The target is the ribbon-helix-helix protein CopG domain-containing protein from Sphingopyxis.

Target sequence: MPRMTKQTVVSTRIDADTAALMDNLATAQGRSRAWLVAQAVREYAEREAEMLAFVEEGERSAREHPLISADEMHQWIATKRTEIQAKRNKDAT

Starting minibinder sequence: SAVAETRGFSNSLVDIVKQFRIDNAEILAALKTLDEHTSYSERNTVSPDIRRGMVKKLQEDLRKLIRLFDAL

Modelled complex:
């Protein structure tokens, strides 16, 4: 759990079903609802910021790799499935 | 779309993991990362430049999984 430094209050309304889920999760985890909500908001904000950064880093990449087509994906999947099966059959003998 | 094709690839890799009971930690972590990035890309309508970046990063995820599976 990250250490608190400065805190602010954010108020909002959520539907009753979501509030009930949060209460059940808080009880199951032995945590307060406030703690769980704060953790959920932090995790969401951190993940979304990370995802935005990963997109922006991709745009700055100087190296470009050829895209893998849908057909190449399907062919690789089919070939890989057969290859793994064959390797396991050989290893069992 | 490129995002939809990535979702299909991800689902197929999950099926392979189940079929062959693969428990390789690097593969499982990379599949989780691919799922998270694909889900983010599915949820977001973005400019063409940002979408191009999304596709590039998904392709990096795919190439990593291909390398990990090829090392089995």
């Amino acid at each position: 759990m990250p250490r608190m430094t400065k805190q602010t209050v954010v108020s909002t309304r959520i539907d009753a079903d979501t509030a009930a889920l949060m209460d059940n999760l808080a009880t199951a985890q032995g945590r307060s609802r406030a703690w769980l909500v704060a953790q959920a908001v932090r995790e969401y904000a951190e993940r979304e910021a990370e995802m935005l950064a990963f997109v922006e880093e991709g745009e700055r990449s100087a190296r470009e790799h050829p895209l893998i087509s849908a057909d190449e994906m399907h062919q690789w999947i089919a070939t890989k499935r057969t290859e793994i099966q064959a390797k396991r059959n050989k290893d069992a003998t | 779309s490129a995002v939809a094709e990535t979702r299909g690839f991800s689902n197929s890799l999950v099926d392979i993991v189940k079929q062959f009971r693969i428990d390789n930690a690097e593969i499982l972590a990379a599949l989780k990362t691919l799922d998270e990035h694909t889900s983010y890309s599915e949820r977001n309508t973005v400019s063409p430049d940002i979408r191009r970046g999304m596709v590039k990063k998904l392709q990096e995820d795919l190439r990593k999984l291909i390398r990990l599976f090829d090392a089995l």

All structures and binding outcomes described here were predicted computationally, and none was measured in an experiment.

The starting binder served as the first template, the design against which a variant was judged. The first mutation was S to E at position 12, in the binder's first helix, where serine rested against target I77. Under this mutation, the predicted interface became neither stronger nor weaker, so the template stayed as it was. The glutamate kept the I77 contact and formed a salt bridge with target R81, and binder D70 gained a hydrogen bond to target W76. However, binder Q19 lost its hydrogen bond to R81, so the gains and the loss may have cancelled out.

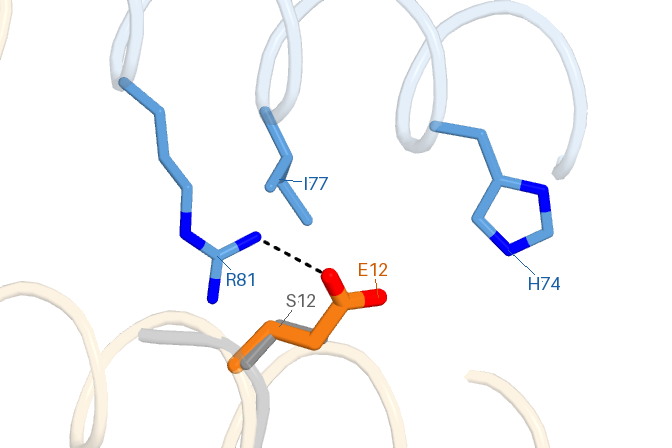
S to E at position 12 near target H74, I77 and R81, with the old side chain in gray, the new one in orange and target residues in blue. In every panel, a dashed line is a polar contact in that particular model; the text follows the consensus of the predictions, so the two can differ.

The next design changed R to P at position 63, in the third helix. The arginine lay against target H65 and hydrogen-bonded to the backbone of target P66. Relative to the template, proline weakened the predicted association and was not kept. It touched target W76 but made neither of the old contacts. Proline cannot donate a hydrogen bond and tends to distort helices, and either property could have contributed.

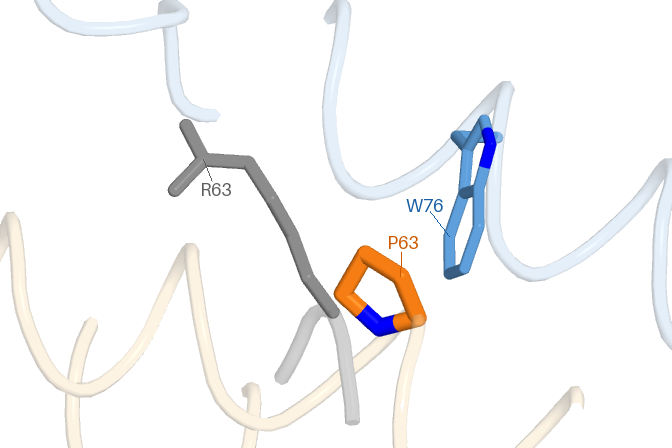
R to P at position 63 near target W76, with the old binder laid onto the new pose.

In the first helix, L to Y at position 13 replaced a leucine that contacted target W76 and I77. For this variant, the computed strength of binding shrank, and leucine stayed. Tyrosine retained only the W76 contact, while nearby binder F9 shifted from target W76 toward A70 and H74. The larger, more polar ring probably fitted this hydrophobic patch less well.

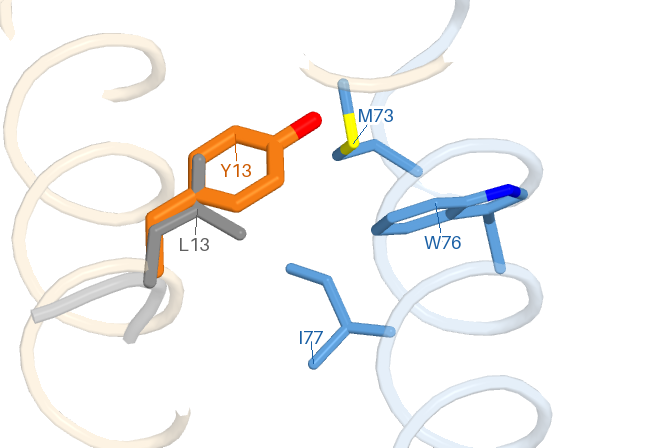
L to Y at position 13, with target M73, W76 and I77.

K to H at position 57 altered a third-helix residue that lay against target F54 and G58. Put simply, the mutation was predicted to make the binder stick more tightly, and this design became the template. Histidine preserved both contacts, added one with target E57 and formed a hydrogen bond to the backbone of F54. Among other shifts, binder Y40 gained a hydrogen bond to the backbone of target M51. A compact ring with polar nitrogens seemed to suit the site because it could pack and hydrogen-bond at once.

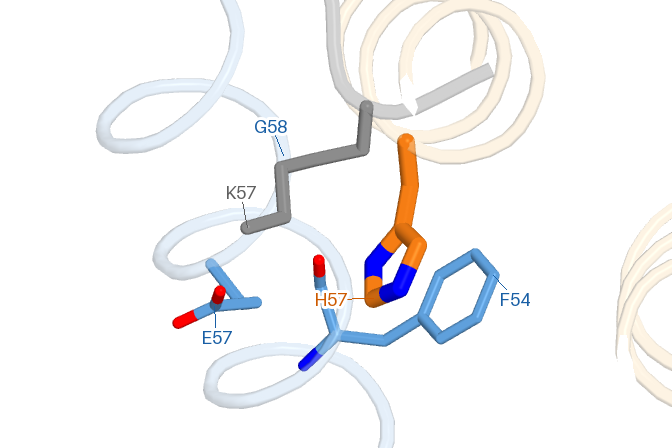
K to H at position 57, with target F54, E57 and G58.

L to Y at position 13 was then tried on the H57 template, in which the leucine touched only target W76. In this variant, the binder's predicted hold on the target was far weaker, and the mutation was dropped. The binder could not be placed reliably, leaving no new contacts to interpret, although the result again suggested that tyrosine fitted poorly here.

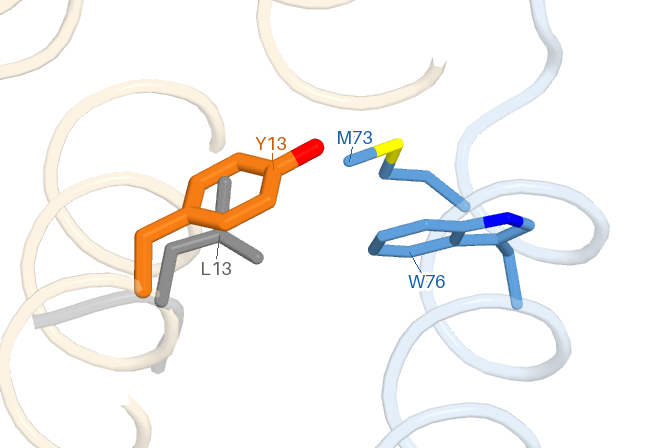
L to Y at position 13, with target M73 and W76.

Next came I to T at position 66, where the third helix met target M73 and W76. Under this mutation, the modelled interface became weaker, so isoleucine was retained. Threonine still reached both partners. Being smaller and carrying a hydroxyl group, it probably offered them less hydrophobic surface, a reminder that touching the same residues need not mean packing equally well.

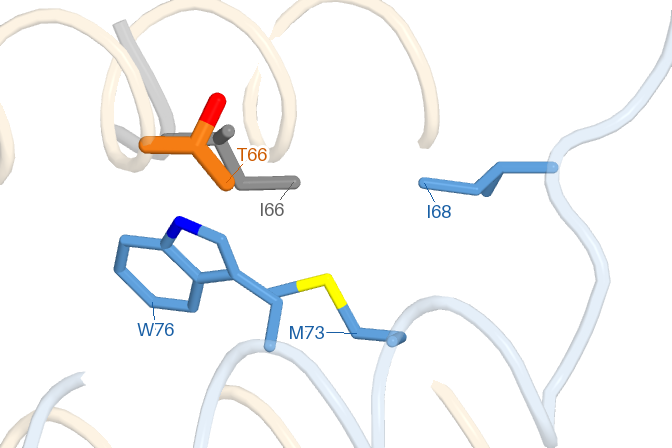
I to T at position 66, with target I68, M73 and W76.

G to V at position 53 added a side chain where the third helix only grazed target V55, G58 and E59. Relative to the template, valine weakened the computed association and was set aside. It made fuller contact with those residues, but binder K56 lost its packing and salt bridge with target E59. Glycine may have allowed a close approach of the helices that a branched side chain obstructed.

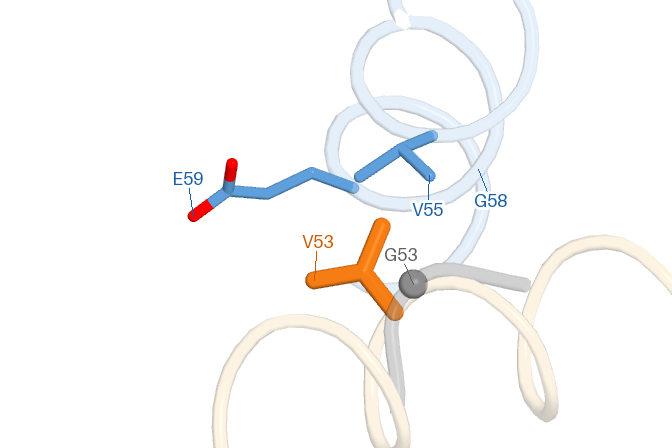
G to V at position 53, with target V55, G58 and E59.

Near the start of the first helix, E to W at position 5 replaced a glutamate that scarcely reached target A70. For this variant, the predicted strength of binding shrank sharply, and the template was unchanged. Tryptophan settled against target A70 and M73, while binder Y40 lost its hydrogen bond to the backbone of target M51. These changes did not readily explain so large a decline.

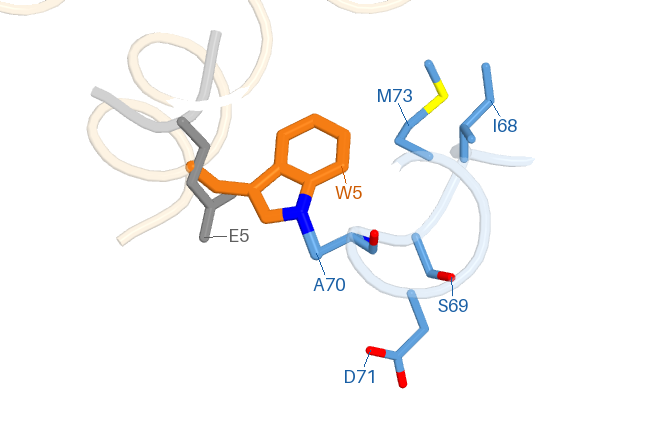
E to W at position 5, with target I68, S69, A70, D71 and M73.

One design combined two third-helix mutations, M to K at position 54 and D to W at position 70. The methionine contacted target M51 and F54, while the aspartate made a hydrogen bond to target W76 and a salt bridge with target K80. Put simply, the pair was predicted to make the binder stick far less tightly, and neither was kept. No dependable model of the complex emerged. Placing a charge against hydrophobic residues and removing a salt bridge were both plausible costs, but their effects could not be separated.

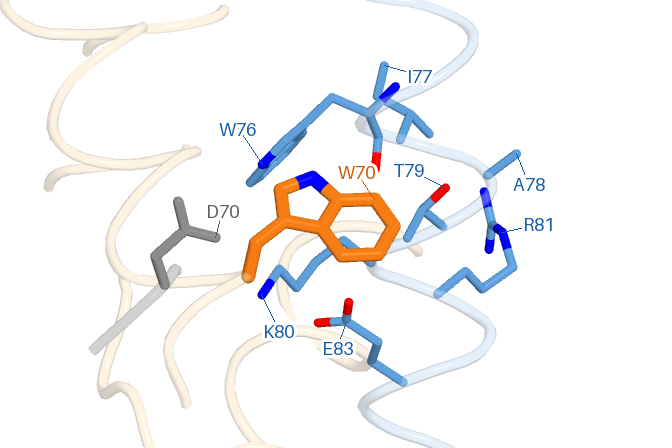
D to W at position 70, laid onto the earlier design's pose, with target residues including W76, K80 and E83.

In the loop between the second and third helices, N to Q at position 44 lengthened a side chain that touched target M51. In this variant, the binder's computed hold was stronger, and Q44 joined H57 in the template. Glutamine touched the same methionine, so the contacts alone did not explain the gain. Its extra methylene group may have let it lie more comfortably against that nonpolar side chain.

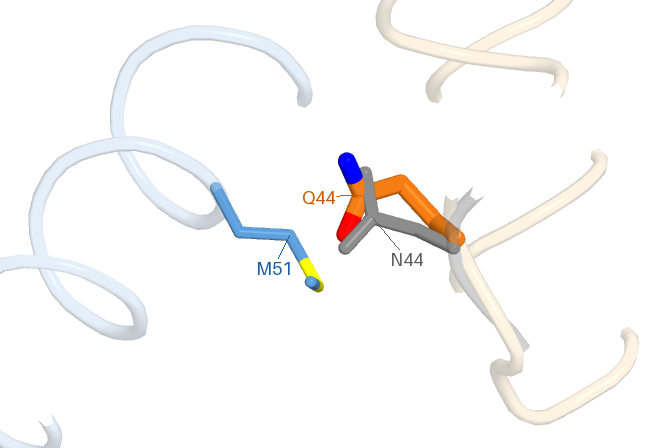
N to Q at position 44, with target M51.

Y to A at position 40 was paired with H to F at position 57. The tyrosine, in the second helix, contacted target E50 and F54 and hydrogen-bonded to the backbone of target M51. The histidine contacted target F54, E57 and G58 and hydrogen-bonded to the F54 backbone. Under these mutations, the predicted interface became far weaker, and both were discarded. The binder's placement was too uncertain to read contacts from. Neither new side chain could form a hydrogen bond, and alanine also gave up an aromatic ring, so either mutation might have been responsible.

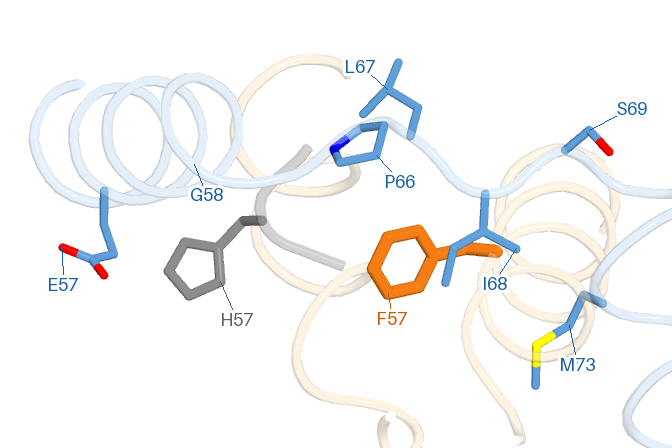
H to F at position 57, laid onto the earlier design's pose, with target residues including E57 and G58.

H to M at position 57 exchanged the ring beside target F54, E57 and G58 for a flexible, nonpolar chain. Relative to the template, this weakened the modelled association, so histidine remained. Methionine touched target F54 and V55 without the backbone hydrogen bond. Binder Y40 also lost its own hydrogen bond and moved from target E50 and F54 onto M51. Hydrophobic contact apparently could not replace the histidine's polar interaction.

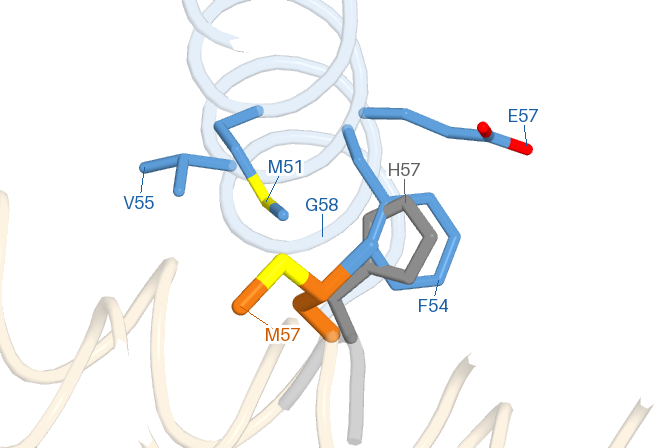
H to M at position 57, with target M51, F54, V55, E57 and G58.

At the neighboring site, K to Y at position 56 replaced a lysine that ran along target G58, E59 and A62 and formed a salt bridge with E59. For this variant, the expected strength of binding fell steeply, and lysine was kept. Tyrosine lay against target S61, A62, H65 and L67. Binder D49 came close to the like-charged target E59, and binder Y40 lost its hydrogen bond and shifted its packing. Accommodating the bulky ring may have disturbed the surrounding interface.

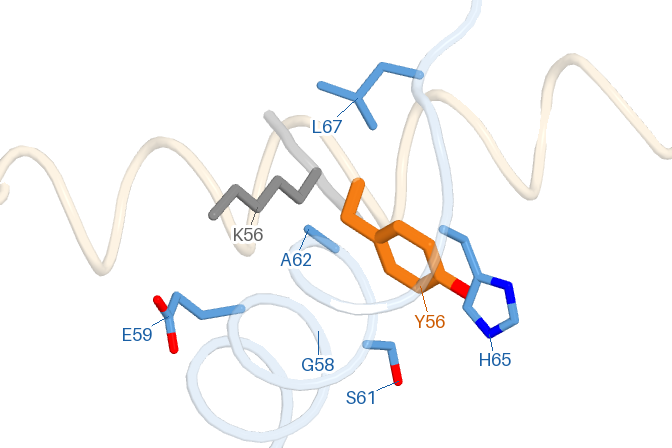
K to Y at position 56, with target G58, E59, S61, A62, H65 and L67.

H to I at position 57 put a branched aliphatic residue where histidine had met target F54, E57 and G58. Put simply, the binder was predicted to stick much less tightly, and the template stood. Like methionine, isoleucine contacted target F54 and V55 but offered no hydrogen bond. Binder Y40 left target E50 and F54, and binder Q44 left target M51. The stiffer, branched shape may have added a packing problem to the missing bond.

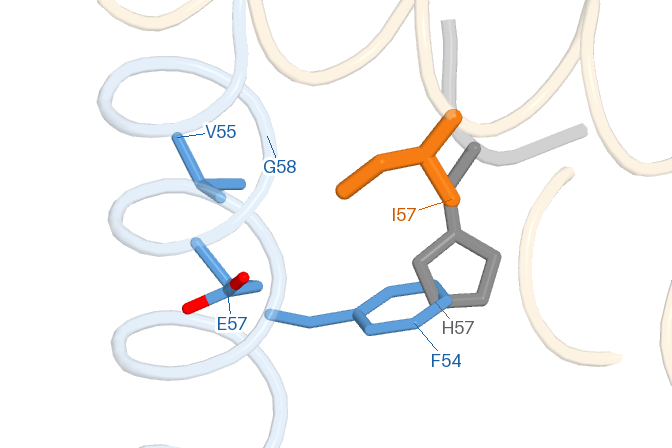
H to I at position 57, with target F54, V55, E57 and G58.

K to G at position 56 removed the side chain that contacted target G58 and A62 and paired with target E59. In this variant, the binder's predicted hold was essentially unchanged, and the template kept its lysine. Glycine only brushed target G58, S61 and A62, while binder I50 shifted from target M51 to V55. The salt bridge therefore appeared dispensable, which made crowding a likelier explanation than its loss for the results with binder Y56 and V53.

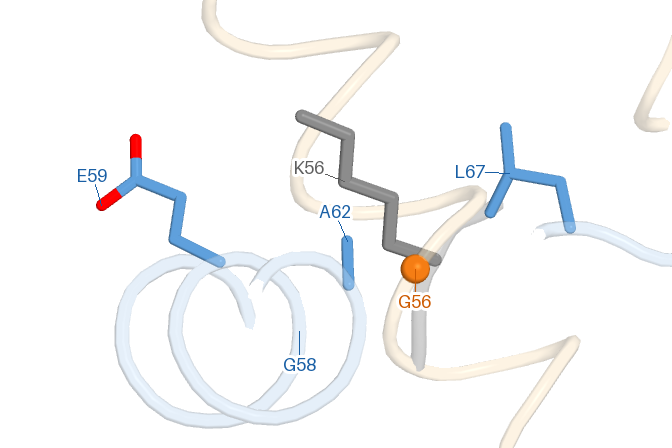
K to G at position 56, with target G58, E59, A62 and L67.

Another design joined R to N at position 63 with L to E at position 72. The arginine rested on target H65 and I68 and hydrogen-bonded to target S61 and the P66 backbone, whereas the terminal leucine hardly touched target K87. Under this pair, the computed interface became much weaker, and neither mutation was carried forward. Asparagine made only glancing contact with I68, and the glutamate formed a backbone hydrogen bond with K87. Losing arginine's reach was a plausible cause, consistent with the proline result, but the change at position 72 could also have contributed.

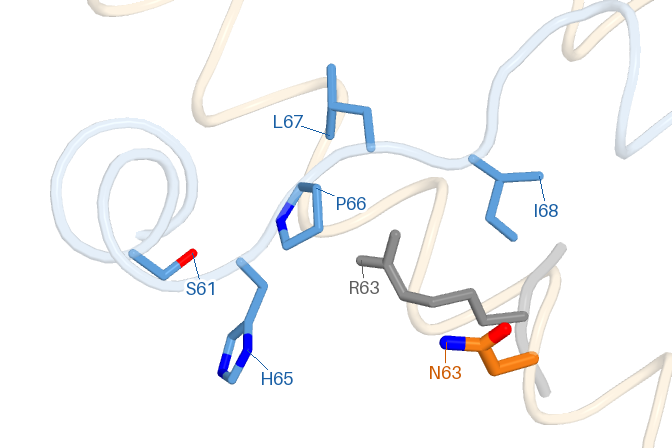
R to N at position 63, with target S61, H65, P66, L67 and I68.

H to W at position 57 enlarged the ring that sat against target F54, E57 and G58. Relative to the template, tryptophan greatly weakened the predicted association and was rejected. It still touched F54 and E57 but lost the G58 contact and the backbone hydrogen bond. Binder K56 and E60 also lost their packing against target E59 and S61, respectively. Although tryptophan can donate a hydrogen bond, its ring was probably too large to adopt histidine's geometry.

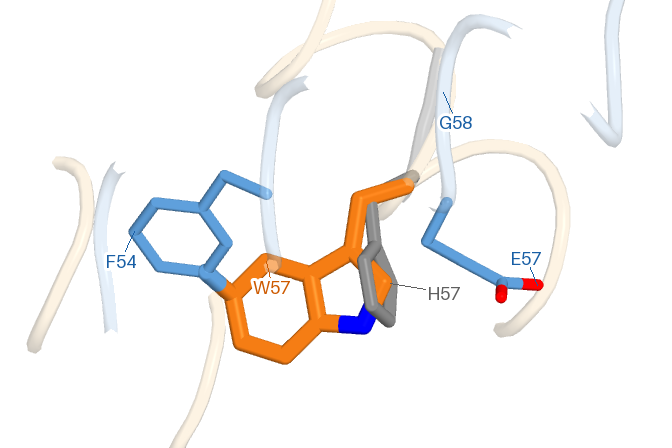
H to W at position 57, with target F54, E57 and G58.

Q to D at position 19 was combined with G to L at position 53. The glutamine, in the first helix, hydrogen-bonded to target R81, and the glycine lay just within reach of target V55, G58 and E59. For this variant, the modelled strength of binding shrank, and both original residues stayed. Aspartate formed a salt bridge with R81, leucine pressed against V55 and E59, and binder K56 lost contact with E59. Crowding at position 53 would match the valine result, though this design did not isolate it.

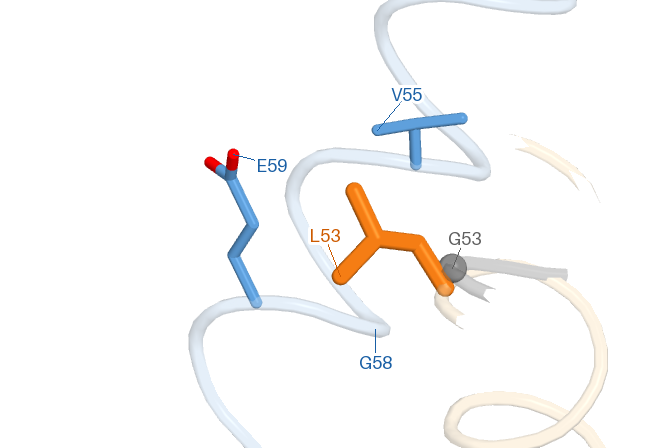
G to L at position 53, with target V55, G58 and E59.

S to E at position 12 returned alongside E to K at position 60. The serine touched target I77, and the third-helix glutamate contacted and hydrogen-bonded to target S61. Put simply, the pair was predicted to make the binder stick more tightly, and both mutations entered the template. Binder E12 kept the I77 contact, this time without a salt bridge. Binder K60 lay against target S61 and E57 and formed a salt bridge with the latter. Reversing the charge near an acidic target residue was the likelier source of the gain, since E12 alone had made little difference in the starting binder, but K60 was never tested alone.

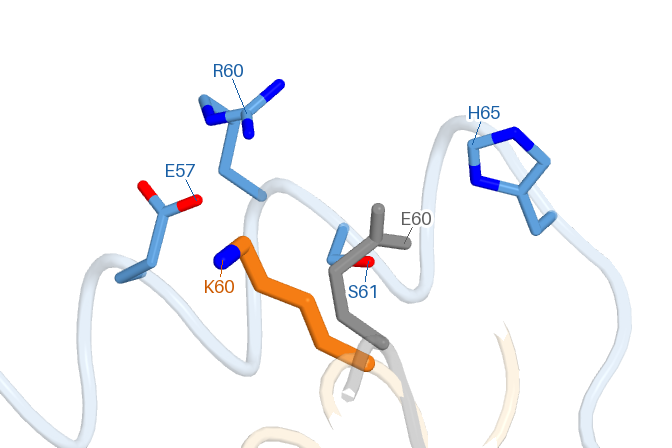
E to K at position 60, with target E57, R60, S61 and H65.

This design was the best overall. It carried E12, Q44, H57 and K60, and was predicted to bind far better than the starting binder.

Final sequence: SAVAETRGFSNELVDIVKQFRIDNAEILAALKTLDEHTSYSERQTVSPDIRRGMVKHLQKDLRKLIRLFDAL

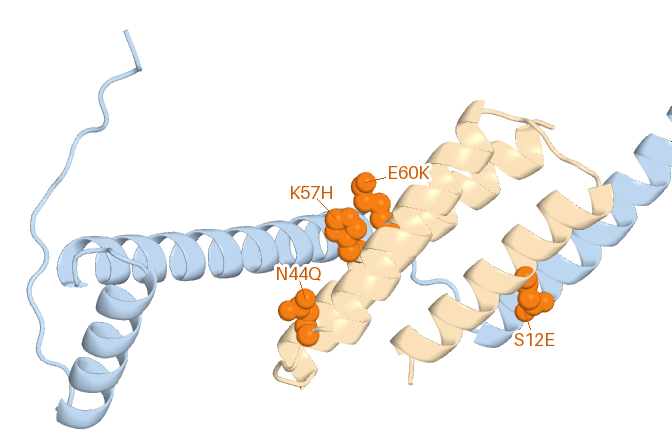
The whole final complex, with the target in pale blue, the binder in pale orange and side chains that differ from the start as orange spheres.

Taken together, the predictions favored a binder that covered two hydrophobic patches on the target. Around target M73, W76 and I77, the nonpolar binder residues F9, L13, I66 and F69 supplied the packing, with I16 and F20 extending it toward target R81 and I84. Around target M51 and F54, the contacts came from binder H37, Y40, V46, I50 and M54, together with position 44, where glutamine was preferred to asparagine.

Between these patches, the predictions favored well-placed polar side chains on the binder: a compact histidine at position 57 to bond with the backbone of target F54, a long arginine at 63 to reach target S61 and P66, and probably a positive charge at 60 opposite target E57. Binder Q19, Q59 and D70 added polar links to target R81, I68 and K80, respectively, although their individual value was not established. Position 12 accepted serine or glutamate, and position 56 accepted lysine or glycine.

The changes to avoid, according to the predictions, were large aromatic replacements at binder positions 5, 13, 56 and 57, aliphatic side chains at 57, added bulk at 53, proline at 63 and a smaller, polar residue at 66.